A methionine on one strand of the target, flanked by lysines and isoleucines, offers an antibody an oily foothold in a highly charged surface. The target is a YhbY family RNA-binding protein, or possibly one domain of it, from a Candidatus Woesearchaeota archaeon.

Target sequence: MQKENIDIQVGKNGITPSLIEEIKKHLRAKKDVKVKFLKSFIGDKDRREVAENLNAQLPKKGKLIGNTLMIKN

Starting antibody Fv: VH: EVQLVESGGGLVQPGGSLRLSCAASGFTFSSSLIHWVRQAPGKGLEWVGWIYSDFDATNYADSVKGRFTISADTSKNTAYLQMNSLRAEDTAVYYCARFDDYYDDSSGKYIYDFYWGQGTLVTVSS VL: DIQMTQSPSSLSASVGDRVTITCRASQDIYKSLAWYQQKPGKAPKLLIYSASTLESGVPSRFSGSGSGTDFTLTISSLQPEDFATYYCQQFNSEPYTFGQGTKVEIK

Computed backbone of the complex, before any changes:
């Protein structure tokens, strides 16, 4: 069975505690996770700072490619 | 020692196809961002696309989208550029490169792993 | 797409001169910029990454500055081996575009 990628989008509501817990749930379930920062969220923000802040709150760190944090489990 | 070695260049007619190879060594291939960059004779550099094998993810410049496909064989540490529907303006030296820009938790720093292959020439001519 | 415009397209200078090359991005790229040196028949060689960080083994006469949209590569005292074409590249968003290049010729 091919390993499934979980796609999570971050829109105007931003990175909330419930979003972080959703990511953690998928990581505990041994899924790979893609977290895409939509334009409505990222706007004029520095995407590296955003990714660094999010990674600090996760048990598994992702690699930022473009506007997507790719978390390999 | 990091190495990237391109091969497979040559002469091809317009509308034809060619596959380039990029043999990599000295780094973890599947977790590295491997790029293709081209340079037409006497001209500047143009980014073509990348592959990230850990996610089977690719992306392409608009100029090649739909005609070029990037793939990899992680057991051989080799990336491929399949070029179809070739045009005269695709004539270039094709480089493979590692351009990785990521935060490394263990060192506490952003890491910039930028390495280039030697290039392989593709000529599209009648 | 983020367009990268280099200036000048070419220049001639003497050994020992201070040389300045600029690169302007069409959008904010923060510090996501690299500078390369390319000699004829060779692959580009990284000089500067993250706008201002000197790559290991690159002579200290090379320096980079800027953030946002305006970036500068400076060679403080030009040497004979510095004749080459110089490129900037942005890594903020795909496609990862290059400037058109600046050819530096030594008198």

Every structure and outcome here is computed, not measured. Numbering runs sequentially along each chain; antibody residues are marked VH or VL, and unmarked residues belong to the target. Each round is compared with the baseline, the best design up to that point.

Q: In CDR-H2, VH Phe55 rests against Asn5, Asp32, Lys34, Met70, Ile71 and Lys72. Does changing VH phenylalanine 55 to glutamate enhance predicted affinity?

A: No, it is greatly diminished, and the baseline stands. No reliable bound arrangement emerges. Despite the nearby lysines, a carboxylate is probably a poor substitute for a ring covering Met70 and Ile71.

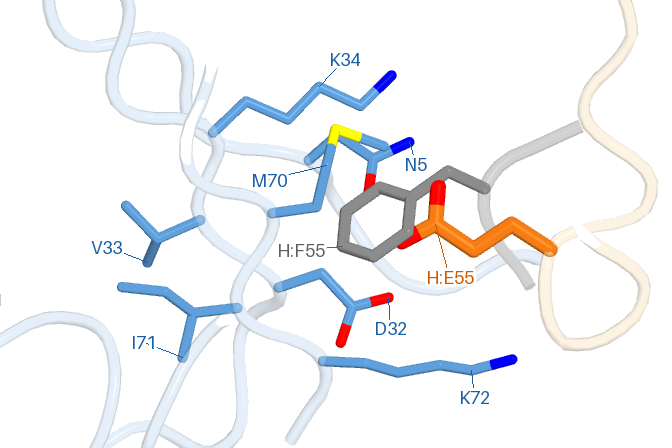
VH phenylalanine 55 to glutamate near Lys34, Met70, Ile71 and Lys72, with the old side chain gray, the new one orange and target residues blue. Throughout, dashed lines are the polar contacts of just the one model drawn; some don't hold up in repeat predictions, and the text doesn't count them.

Q: VH Asp113, in CDR-H3, has no persistent contact with the target. Assume VH aspartate 113 to serine is introduced. Is binding predicted to drop?

A: No, it is predicted to rise, and this becomes the baseline. The serine makes no lasting contact either. VH Leu33 gains Lys63 and VH Tyr103 gains Asn55 and Lys61, while VH Phe55 loses Asn5. The benefit seems indirect, perhaps through how the loop settles.

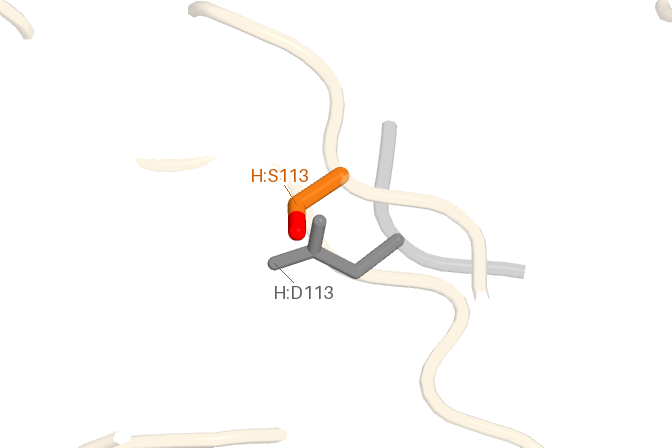
VH aspartate 113 to serine, with no target residue near enough to draw.

Q: VH Tyr103, in CDR-H3, lies against Glu52, Asn55 and Lys61. Would VH tyrosine 103 to phenylalanine be worth keeping for binding?

A: Not especially; predicted binding barely changes, so tyrosine stays. Phenylalanine keeps all three partners and adds Ala56, suggesting that the hydroxyl is dispensable.

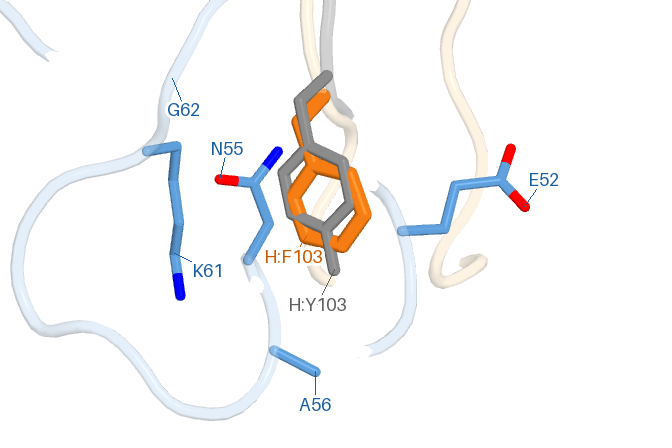
VH tyrosine 103 to phenylalanine beside Glu52, Asn55, Ala56 and Lys61.

Q: VH Tyr52, in CDR-H2, covers Lys63, Ile65 and Met70. Does changing VH tyrosine 52 to glutamate give higher modelled affinity than the baseline?

A: No, far lower, and the change is dropped. The complex cannot be placed with confidence. Glutamate could in principle pair with Lys63, but it likely suits the nonpolar Ile65 and Met70 badly.

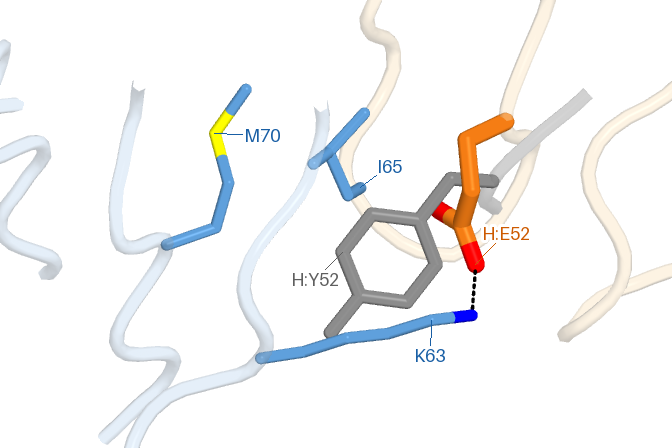
VH tyrosine 52 to glutamate beside Lys63, Ile65 and Met70.

Q: Suppose the same ring over Lys63, Ile65 and Met70 is replaced by changing VH tyrosine 52 to threonine. Is binding expected to drop?

A: Yes, it is predicted to drop, so tyrosine remains. Threonine only grazes Lys63. VH Asp101 gains a salt bridge to Arg47, but VH Leu33 loses Lys63 and VH Phe55 loses Asp32 and Lys34. Threonine appears too short to cover the patch.

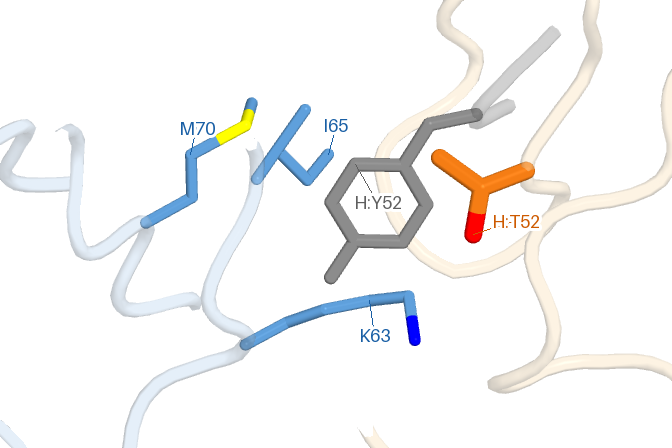
VH tyrosine 52 to threonine beside Lys63, Ile65 and Met70.

Q: VH Tyr112, in CDR-H3, hydrogen-bonds to Arg48 and leans against it. If VH tyrosine 112 to glutamine were adopted, would it be worth keeping?

A: Yes, predicted binding improves, and the change joins the baseline. Glutamine hardly reaches Arg48, and a salt bridge from VH Asp105 to Lys61 disappears. These lost contacts do not explain the gain.

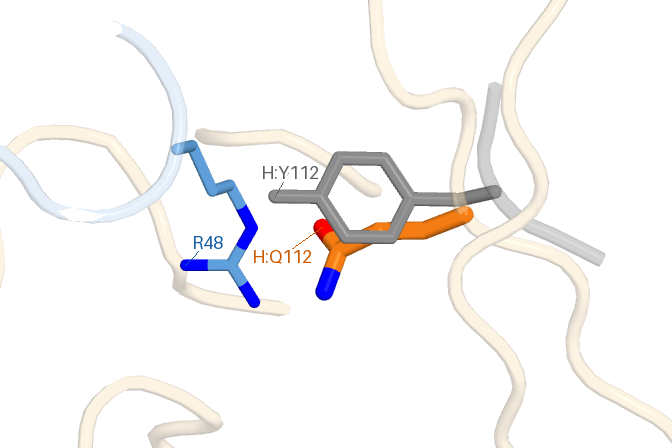
VH tyrosine 112 to glutamine near Arg48.

Q: VH Asp54 meets Lys72 through packing and a backbone hydrogen bond. VH Tyr110, in CDR-H3, contacts Ala51, Glu52 and Leu64 and hydrogen-bonds to Glu52, Asn55 and the Gly62 backbone. VL Tyr30, in CDR-L1, bonds to the backbone of Asp44 and Lys45 and lies along Lys45 and Asp46. Do VH aspartate 54 to lysine, VH tyrosine 110 to tryptophan and VL tyrosine 30 to lysine together enhance computed affinity?

A: No, it is diminished, and none is kept. VH Lys54 still touches Lys72, without the hydrogen bond. VH Trp110 contacts Arg48, Glu52 and Leu64 but loses the bonds to Asn55 and Gly62. VL Lys30 only brushes Asp44 and Lys45. The lost hydrogen bonds may matter, though no single change can be blamed.

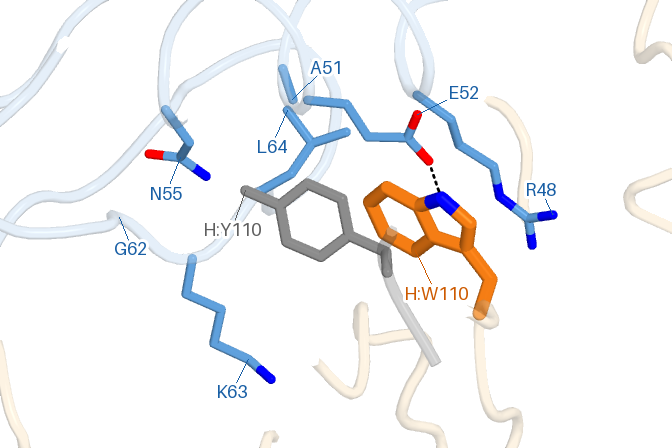
VH tyrosine 110 to tryptophan among Arg48, Glu52, Asn55, Gly62 and Leu64.

Q: VH Asp105, in CDR-H3, sits against Lys61. Assume VH aspartate 105 to lysine is introduced. Is binding predicted to drop?

A: No, it is predicted to stay level, and the baseline holds. The new lysine also rests on Lys61. Charge seems to matter little here, perhaps because flexible side chains can turn their tips toward water.

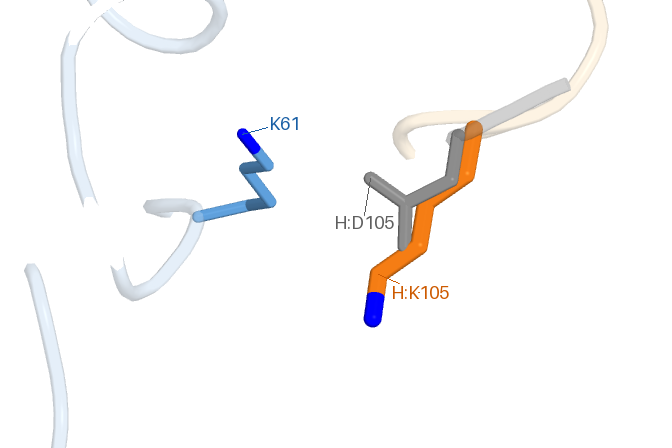
VH aspartate 105 to lysine beside Lys61.

Q: VL Phe91, in CDR-L3, hydrogen-bonds through its backbone to Arg47 and Arg48. Would VL phenylalanine 91 to tyrosine be worth adopting?

A: Not especially; modelled binding is about the same, and the change is set aside. Tyrosine lies against Arg48 but the backbone bonds are gone, possibly an even trade.

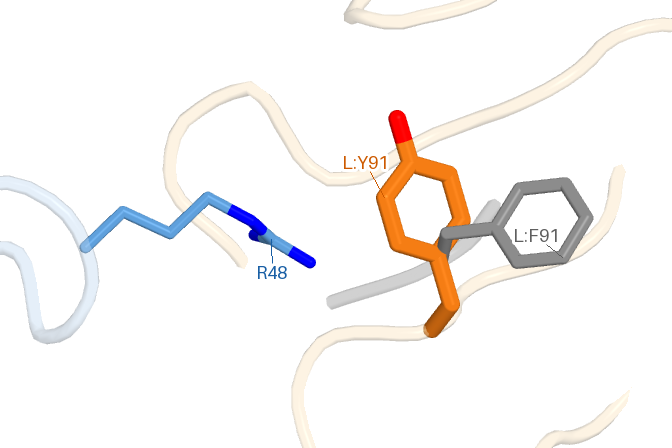
VL phenylalanine 91 to tyrosine beside Arg48.

Q: VH Tyr102 and VL Pro95 have no consistent target contact, while VL Phe91 has its backbone bonds to both arginines. Do VH tyrosine 102 to threonine, VL phenylalanine 91 to tyrosine and VL proline 95 to threonine together enhance predicted affinity?

A: Yes, it is enhanced, and all three enter the baseline. VL Tyr91 now keeps both backbone bonds while packing against Arg48, and VL Asn92 adds a hydrogen bond to Arg47. VH Thr102 skims Lys63, and VL Thr95 has no regular partner. Since the tyrosine alone is neutral, one or both threonines probably contribute, perhaps by adjusting the loops around the arginines.

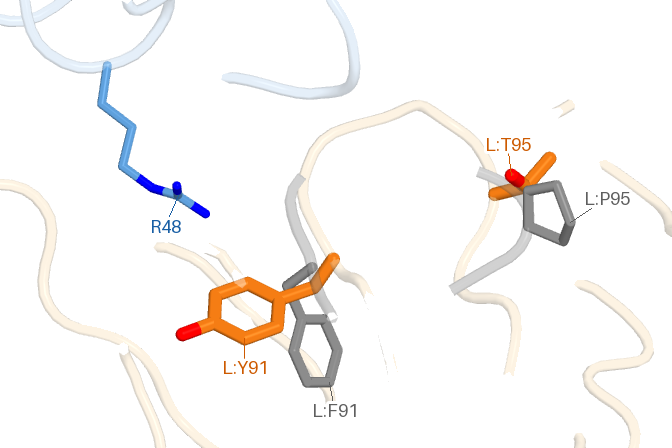
VL phenylalanine 91 to tyrosine and VL proline 95 to threonine, shown with Arg48.

Q: VH Asp101, in CDR-H3, forms a salt bridge with Arg48 and a backbone bond to Lys63. With VH aspartate 101 to tryptophan, is binding expected to drop?

A: Yes, it is predicted to drop, so aspartate stays. Tryptophan keeps the backbone bond and packs against Arg48, but cannot pair with its charge. VL Ser32 loses its bond to Arg48, and VL Tyr91 loses its packing there and its bond to Arg47. The aspartate likely holds Arg48 where VL can engage it.

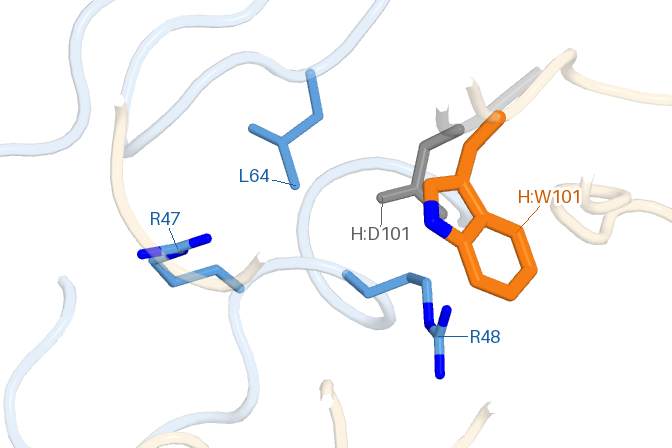
VH aspartate 101 to tryptophan near Arg47, Arg48 and Leu64.

Q: VH Tyr52 still spans Lys63, Ile65 and Met70. If VH tyrosine 52 to tryptophan were adopted, would it be worth keeping?

A: No, predicted binding declines, and the baseline is unchanged. Tryptophan touches the same three residues. Some contacts appear elsewhere, but VH Asp101 loses its bond to Lys63, VH Tyr110 loses Leu64 and VH Phe55 loses Asn5. Taken with glutamate and threonine, this suggests a space suited to a ring of tyrosine's size.

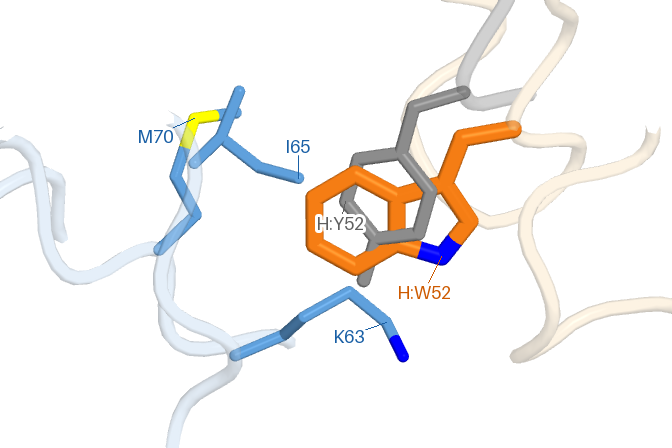
VH tyrosine 52 to tryptophan against Lys63, Ile65 and Met70.

Q: VH Leu33, in CDR-H1, lightly touches Ile65; VL Tyr30 holds the loop from Asp44 to Asp46; and VL Asn92, in CDR-L3, hydrogen-bonds to Arg47. Do VH leucine 33 to proline, VL tyrosine 30 to serine and VL asparagine 92 to arginine together raise modelled affinity?

A: No, it falls sharply, and all are discarded. VH Pro33 packs against Ile65, but VL Ser30 scarcely reaches Asp46. VL Arg92 bonds to Asn67 while bringing its positive charge close to Arg47. Repulsion and the lost grip on the loop are plausible causes that this round cannot separate.

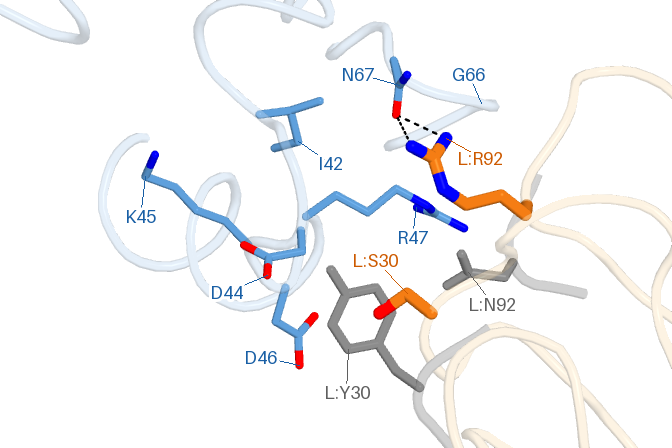
VL asparagine 92 to arginine and VL tyrosine 30 to serine near Asp44, Lys45, Asp46, Arg47 and Asn67.

Q: VH Tyr103 still lies on Glu52, Asn55 and Lys61. Assume VH tyrosine 103 to aspartate is introduced. Is binding predicted to drop?

A: Yes, steeply, so tyrosine is retained. Aspartate leaves all three partners and just grazes Lys63, while neighboring CDR-H3 contacts rearrange. Given that phenylalanine is tolerated, the ring seems to be what counts, and an acid may also be unwelcome near Glu52.

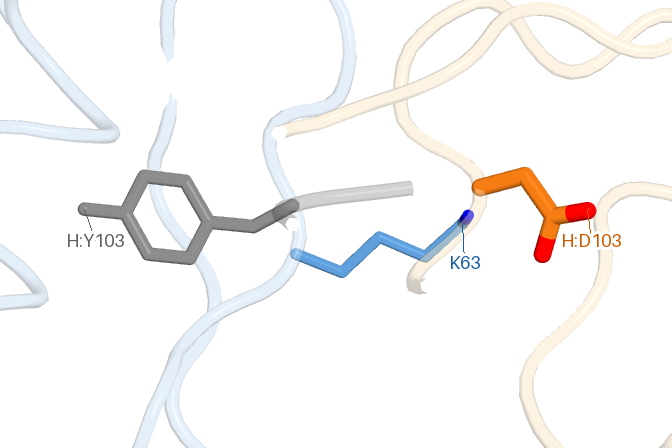
VH tyrosine 103 to aspartate near Lys63, with the old binder laid onto the new pose.

Q: VH Tyr110 contacts Ala51, Glu52 and Leu64, with hydrogen bonds to Glu52, Asn55 and Gly62. Would VH tyrosine 110 to valine be worth keeping?

A: No, computed binding declines, and the baseline stays. Valine touches Arg48 and Glu52 and keeps the backbone bond to Glu52, but loses the other partners. Like tryptophan, it lacks the hydroxyl that probably bonds to Asn55 and Gly62.

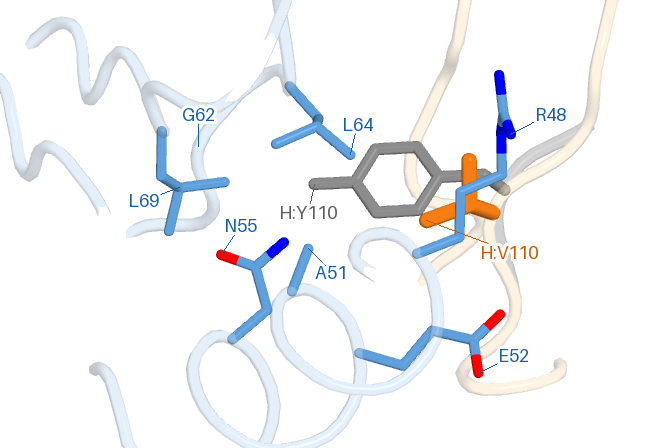
VH tyrosine 110 to valine among Arg48, Ala51, Glu52, Asn55, Gly62 and Leu64.

Q: VH Phe55 rests on Asn5, Asp32, Lys34, Met70, Ile71 and Lys72. Does changing VH phenylalanine 55 to tryptophan enhance predicted affinity?

A: No, it is comparable, and phenylalanine stays. Tryptophan keeps those partners and adds Val33, while VH Asp105 loses Lys61. Set beside glutamate, this implies that the patch wants an aromatic face but gains little from a larger one.

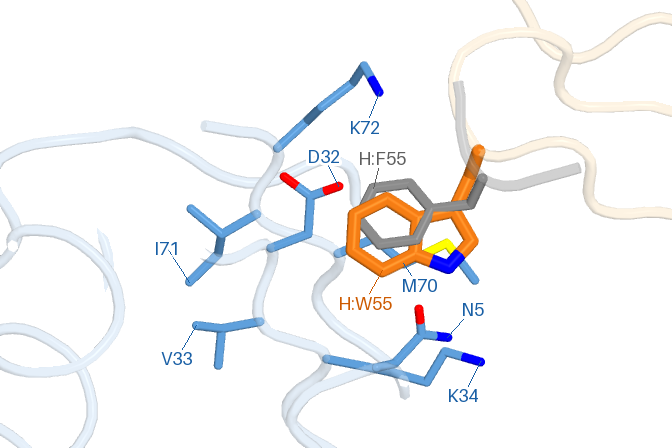
VH phenylalanine 55 to tryptophan against Asp32, Val33, Lys34, Met70, Ile71 and Lys72.

The best design overall comes from round 10, with a confidently modelled interface and predicted binding far better than the start. It carries VH tyrosine 102 to threonine, VH tyrosine 112 to glutamine, VH aspartate 113 to serine, VL phenylalanine 91 to tyrosine and VL proline 95 to threonine.

Final antibody Fv: VH: EVQLVESGGGLVQPGGSLRLSCAASGFTFSSSLIHWVRQAPGKGLEWVGWIYSDFDATNYADSVKGRFTISADTSKNTAYLQMNSLRAEDTAVYYCARFDDTYDDSSGKYIQSFYWGQGTLVTVSS VL: DIQMTQSPSSLSASVGDRVTITCRASQDIYKSLAWYQQKPGKAPKLLIYSASTLESGVPSRFSGSGSGTDFTLTISSLQPEDFATYYCQQYNSETYTFGQGTKVEIK

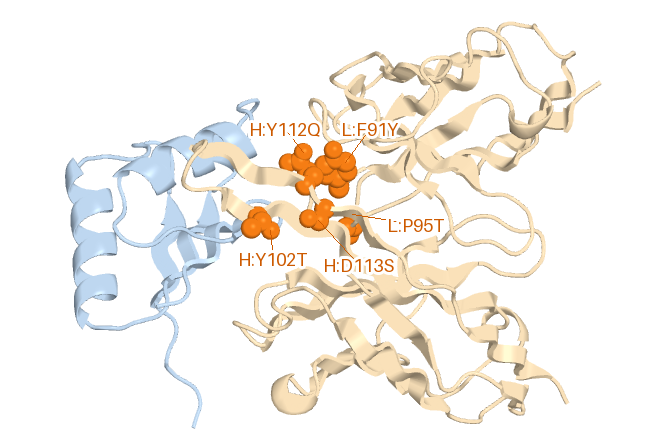
The whole final complex, with the target pale blue, the antibody pale orange and side chains that differ from the start as orange spheres.

The predictions favor aromatic cover on the strands around Ile65 and Met70: tyrosine at VH 52, and phenylalanine or tryptophan at VH 55. Along the helix bearing Glu52 and Asn55, they favor tyrosine or phenylalanine at VH 103 and tyrosine at VH 110. Arg47 and Arg48 appear best served by aspartate at VH 101, supported by VL Ser32, Tyr91 and Asn92. Keeping VL Tyr30 and avoiding a positive charge at VL 92 look prudent, though both rest on combined changes.

The predicted gains come from around these anchors, largely through smaller polar side chains in CDR-H3 that make little or no target contact. What the predictions disfavor most is trading a well-seated ring for an acid, however many lysines lie nearby, followed by shrinking the rings at VH 52 and VH 110 or putting tryptophan at VH 52 or VH 101.